# Editing a minibinder against a Flavobacteriaceae lipocalin-like protein

The target is a lipocalin-like domain-containing protein from Flavobacteriaceae, possibly represented here by a single domain.

Target sequence: MILSFISCSEKIVGEWNVHKYQITKPGVENITLTNIGTMTFKSNHKGEKNLDYTVLGMQKKDNVSFTWKLTENYITIDSENSDFAKTWIILENKNSSQIWKSTNGENEVQTLELSK

Starting binder, 76 residues: DESEEREEYLLLLLIAIANRPRKELAKAEGGERRRVFYAFRGAANEFLRTDSPRVKRVAREFRREFREEVEAAEAQ

The predicted pose of the binder on its target:
Amino acid sequence: MILSFISCSEKIVGEWNVHKYQITKPGVENITLTNIGTMTFKSNHKGEKNLDYTVLGMQKKDNVSFTWKLTENYITIDSENSDFAKTWIILENKNSSQIWKSTNGENEVQTLELSK
Amino acid sequence: DESEEREEYLLLLLIAIANRPRKELAKAEGGERRRVFYAFRGAANEFLRTDSPRVKRVAREFRREFREEVEAAEAQ
């Protein structure tokens, strides 16, 4: 793998604020969480998360390390015990802004917005 | 743009199909791994009939990744 490919395709490397995490499902009130913590993506395809959020009265803390694989169209996060460990479609991939969507099925859609 | 919204919808459907089998693959053993892959492959192949190059590319990439994952697990 050449270094120029890594630099051009990996705008995700760095520390990001997870400024929005939204869960939508037909027939259920939307859940929108803001500023839940950080995700840091390292150039060796490892990462750290420090997330603290509450969903339906249940507090969740996710400070588990992860690995990631990025293509032009999606990013796959691999982590133990994490709501974020799955494949996300990339809708926006800019130096200071990321917008991703995913689903676990059952018409439940998760939207993730990261900012620097 | 309505074509971008349809493309996003198709990508989310493809993601739903891919996320479920990956969880099943993590727990499956032996021949069950192949059955999970073949069911996913059948569903993913329908997305190759869309007019969206992006949807087709993601579908082919998911098929390849799942095949590689099954083969790696069988080599263990």

The site spans strands and loops. The binder's first helix lies against target Thr87, Ile89 and Lys101 to Thr103, while its third meets target Lys69, Asn73 and Tyr74. All structures and binding changes are computational predictions, unconfirmed by measurement.

Each round edits the parent, meaning the best design so far.

## Round 1: Arg57 to Tyr, Glu65 to Pro

With both edits in the third helix, the design ranks far lower, and the parent stays. No reliable bound arrangement emerges. Binder Arg57 only grazed the target, but Glu65 formed a salt bridge with target Lys69 and hydrogen-bonded to Tyr74. Proline can do neither and tends to disrupt helices, making it the likelier cause.

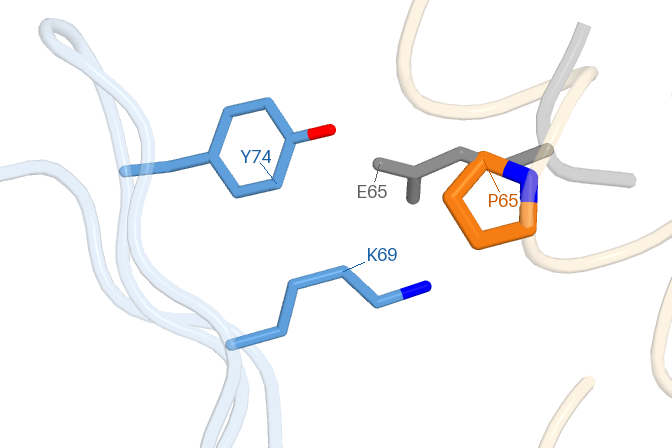
Glu65 to Pro, with the old side chain gray, the new one orange, and target Lys69 and Tyr74 blue. Throughout, dashed lines are the polar contacts of just the one model drawn; only those that persist from model to model count as bonds in the text.

## Round 2: Glu61 to Asp, Phe62 to Leu

Predicted affinity rises with these third-helix edits, and the variant becomes the parent. Both smaller residues still rest on target Tyr74, and Asp61 adds a hydrogen bond to it through its own backbone. Leu62 gives up phenylalanine's contact with target Thr87, while binder Leu12, Asn19 and Arg22 gain packing on target Thr103, Lys86 and Thr76, respectively. Less bulk may let the helices settle better, though neither edit can be credited alone.

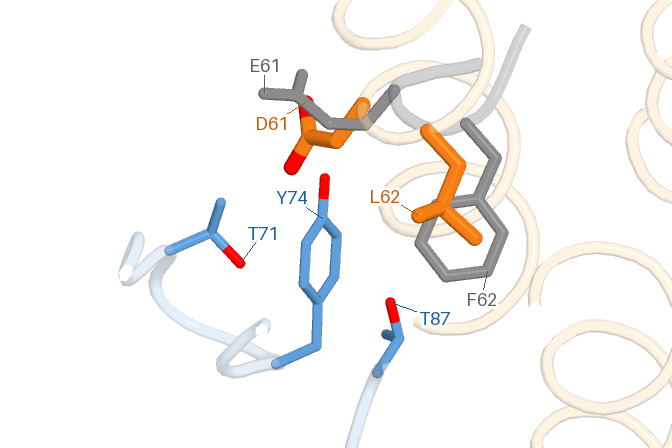
Glu61 to Asp and Phe62 to Leu, with target Thr71, Tyr74 and Thr87.

## Round 3: Ala44 to Val

The ranking is essentially unchanged, so the edit is dropped. Neither residue at this second-helix position makes lasting contact with the target. Binder Arg22 stops packing on target Thr76, at no evident cost.

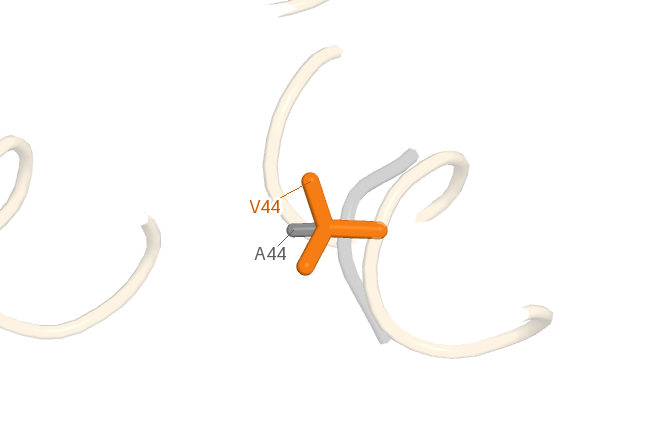
Ala44 to Val, with no target residue near enough to draw.

## Round 4: Asp61 to Trp

Predicted affinity falls sharply, and Asp61 stays. Tryptophan packs against target Thr71 as well as Tyr74, but the backbone hydrogen bond to Tyr74 disappears, as does binder Arg54's hydrogen bond to target Asn73. The large ring may displace the third helix, costing more than the added contact returns.

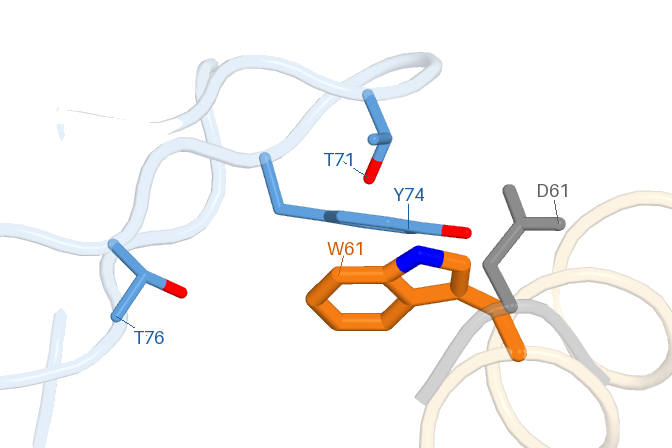
Asp61 to Trp, with target Thr71, Tyr74 and Thr76.

## Round 5: Ala59 to Gly

This variant ranks lower and is set aside. Neither residue touches the target steadily, yet nearby binder Asp61 loses its backbone hydrogen bond to target Tyr74. Glycine's flexibility may loosen the third helix, which presents the contacting residues.

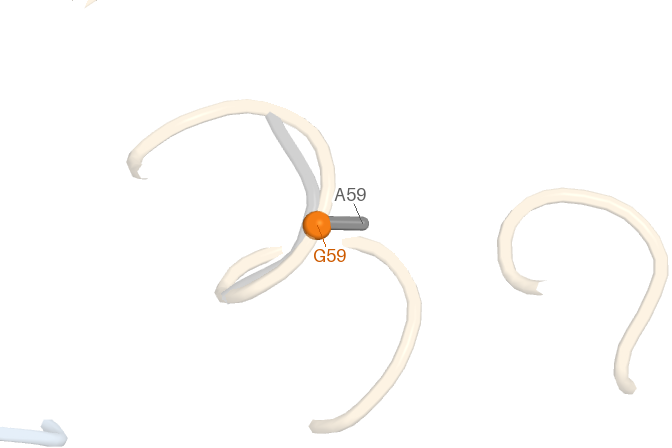
Ala59 to Gly, with no target residue within drawing range.

## Round 6: Glu8 to Ile, Arg22 to Gln

The first-helix pair leaves predicted affinity about level and is not kept. Binder position 8 trades a salt bridge with target Lys101 for hydrophobic contact with Leu91. Gln22 preserves the hydrogen bond to target Thr87 but leaves Thr76. Either both edits are tolerated or their effects cancel.

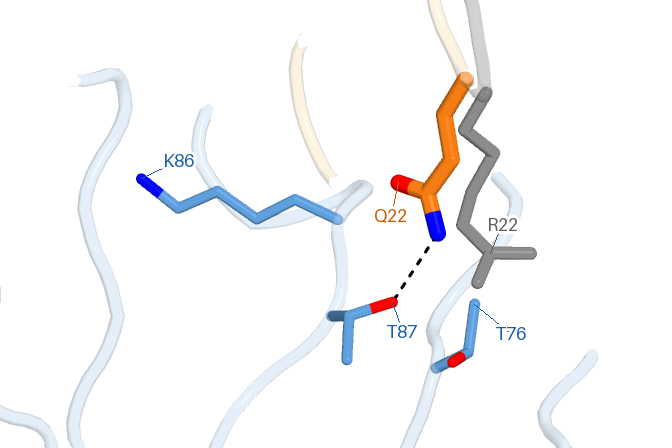
Arg22 to Gln, with target Thr76, Lys86 and Thr87.

## Round 7: Leu12 to Lys

The design ranks far below the parent, which is retained. Leucine, in the first helix, lay against target Lys101, Ser102 and Thr103; with lysine, the model cannot place the binder confidently. Putting a positive charge into a packed spot beside another lysine is probably unfavorable.

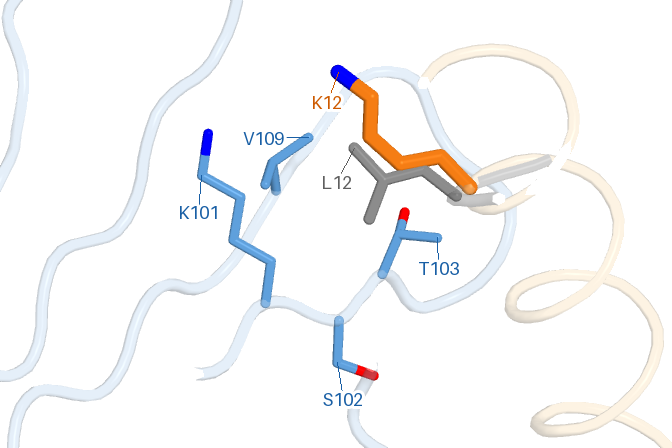
Leu12 to Lys, with target Lys101, Ser102, Thr103 and Val109.

## Round 8: Leu13 to Gln, Glu71 to Asp

Predicted affinity hardly moves, and the parent stands. These binder positions, in the first and third helices, have no persistent target contact before or after, which may explain their tolerance.

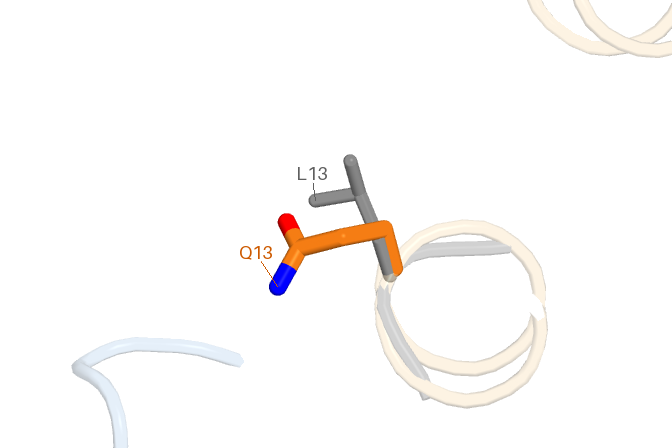
Leu13 to Gln, with no target residue close enough to show.

## Round 9: Glu8 to Asp, Asp61 to Arg

Together these rank much lower and are discarded. The shorter Asp8 loses the salt bridge to target Lys101 and only brushes Leu91. Arg61, like the earlier tryptophan, packs on target Thr71 and Tyr74 without the backbone hydrogen bond. Since round 6 lost the same salt bridge with little net effect, bulk at position 61 is the stronger suspect.

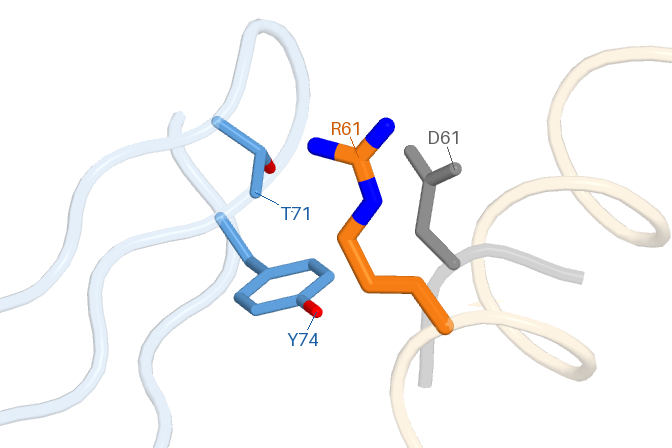
Asp61 to Arg, with target Thr71 and Tyr74.

## Round 10: Leu62 to Val

A steep fall in predicted affinity leaves Leu62 in place. Valine scarcely reaches target Tyr74, where leucine packed, and binder Asp61 loses its backbone hydrogen bond to that residue. Valine is probably too short, and its branching next to the backbone suits a helix less well.

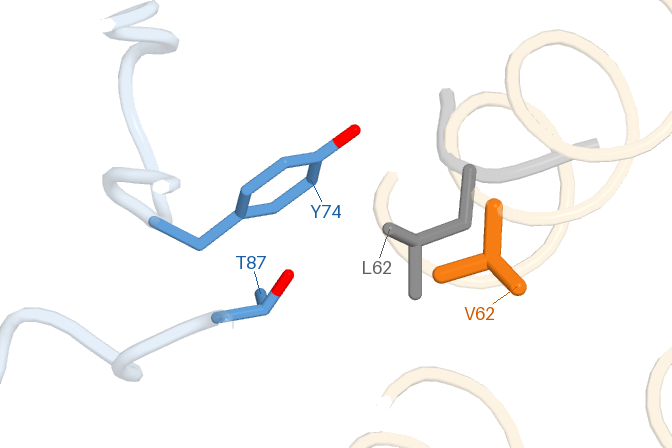
Leu62 to Val, with target Tyr74 and Thr87.

## Round 11: Ala16 to Glu

The variant ranks alongside the parent and is not adopted. Alanine, in the first helix, skimmed the target loop from Thr103 to Gly105. Glutamate packs on Gly105 but finds no salt bridge, so this edge seems to offer room without much reward.

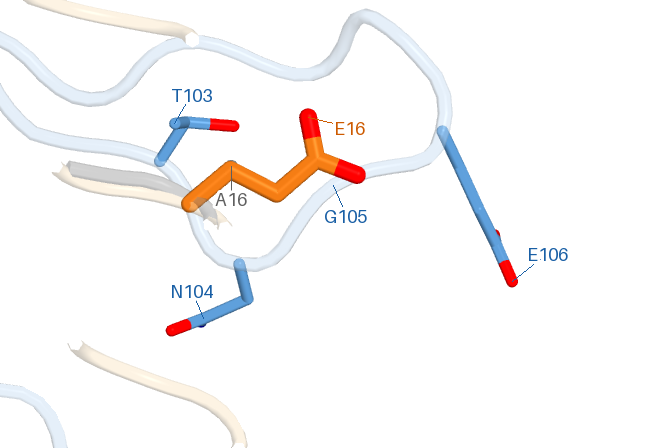
Ala16 to Glu, with target Thr103, Asn104, Gly105 and Glu106.

## Round 12: Arg20 to Met, Arg54 to Ala

Predicted affinity falls, and neither edit is kept. Binder position 20 goes from no steady contact to grazing target Asn104. In the third helix, Ala54 loses arginine's packing on target Asn73 and its hydrogen bonds to Asn73 and the Ile90 backbone. That loss probably dominates, despite a new salt bridge from binder Arg57 to target Glu72.

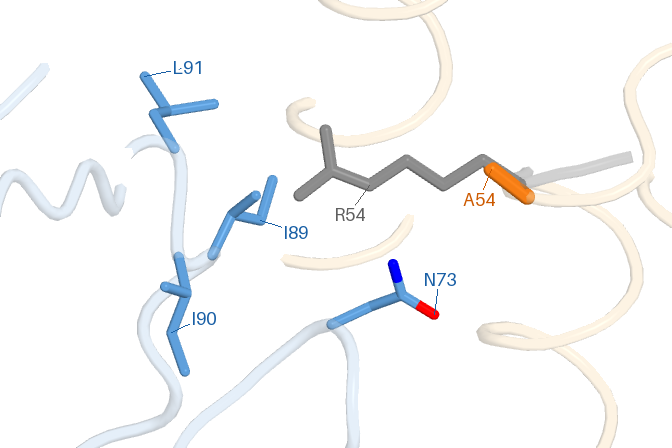
Arg54 to Ala, with target Asn73, Ile89, Ile90 and Leu91.

## Round 13: Ile15 to Glu, Glu65 to Phe

This combination ranks far lower, so the parent carries on. The modelled binder has no dependable position on the target. Ile15 sat against target Thr87, Ile89 and Ser102, where glutamate would likely bury a charge. Phe65 cannot supply glutamate's side-chain hydrogen bond to target Tyr74. Either could be responsible.

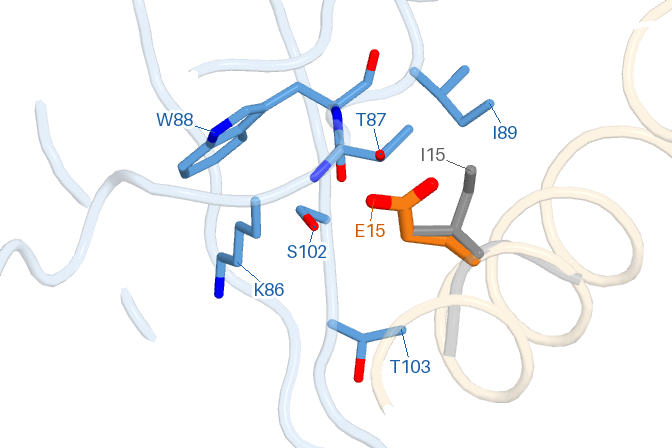
Ile15 to Glu, overlaid on the parent's pose, with target Thr87, Ile89, Ser102 and Thr103.

## Round 14: Leu62 to Met

Methionine ranks lower, and leucine is retained. Both pack on target Tyr74, so the local contact does not explain the difference. The first helix may shift: binder Ile15 replaces Leu12 against target Thr103, and binder Asn19 stops packing on target Lys86.

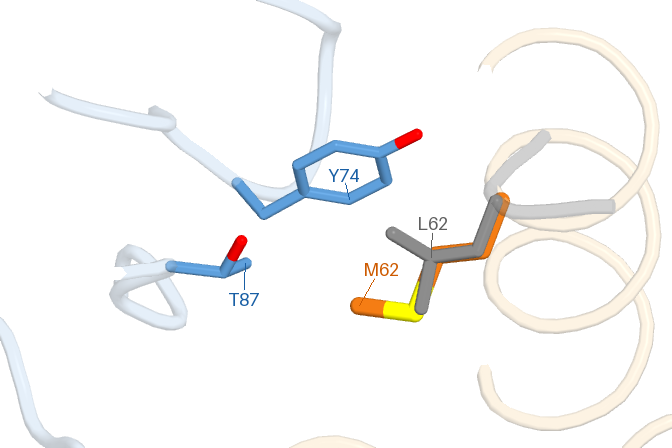
Leu62 to Met, with target Tyr74 and Thr87.

## Round 15: Leu12 to Phe, Arg54 to Trp

Predicted affinity falls a long way, and both edits are dropped. Phe12 keeps contact with target Lys101 but loses Ser102 and Thr103. Trp54 still packs on and hydrogen-bonds to target Asn73, but no longer bonds to the Ile90 backbone. Both rings may fit poorly, although their effects cannot be separated.

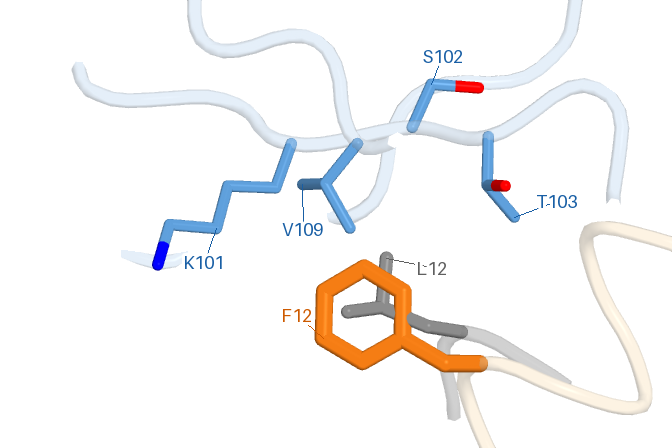
Leu12 to Phe, with target Lys101, Ser102, Thr103 and Val109.

## Round 16: Glu65 to Asp

This edit ranks higher and gives the new parent. The outgoing glutamate packed on target Lys69 and hydrogen-bonded to Tyr74. Aspartate does both and restores the Lys69 salt bridge seen in the starting design. Binder Glu68 also pairs with that lysine, though binder Arg64 brings a like charge close. The shorter side chain seems to position its carboxylate better.

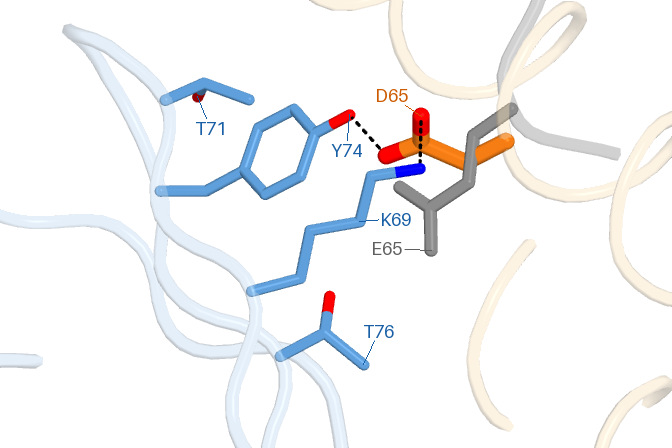
Glu65 to Asp, with target Lys69, Thr71, Tyr74 and Thr76.

## The final design

The best design carries Glu61 to Asp, Phe62 to Leu and Glu65 to Asp. It ranks far higher than the start, with a confidently predicted interface.

Final sequence: DESEEREEYLLLLLIAIANRPRKELAKAEGGERRRVFYAFRGAANEFLRTDSPRVKRVARDLRRDFREEVEAAEAQ

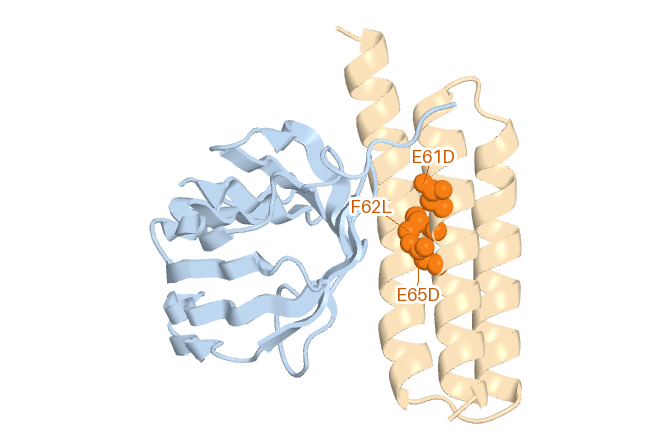
The final complex, with the target pale blue, the binder pale orange and the changed side chains as orange spheres.

## What this target wants

Around target Tyr74 and Lys69, the predictions favor modestly sized side chains on the binder's third helix: aspartate at 61, leucine at 62 and aspartate at 65. Binder Val58 packs alongside, Glu68 adds a salt bridge, and Arg54 appears useful for reaching target Asn73 and the Ile90 backbone.

On the first helix, they favor keeping aliphatic Leu12 and Ile15 against target Lys101 to Thr103 and Thr87/Ile89, respectively. Binder Leu11 packs on target Ile89 and binder Asn19 hydrogen-bonds to the target backbone, though neither was varied. Binder positions 13, 16, 44 and 71 tolerate the edits tried, as do 8 and 22 when changed together to isoleucine and glutamine.

The predictions disfavor lysine at binder position 12, bulk at 61, valine or methionine at 62, and glycine at 59. Paired edits also suggest avoiding a charge at 15, aromatic rings at 12 or 54, and proline or phenylalanine at 65.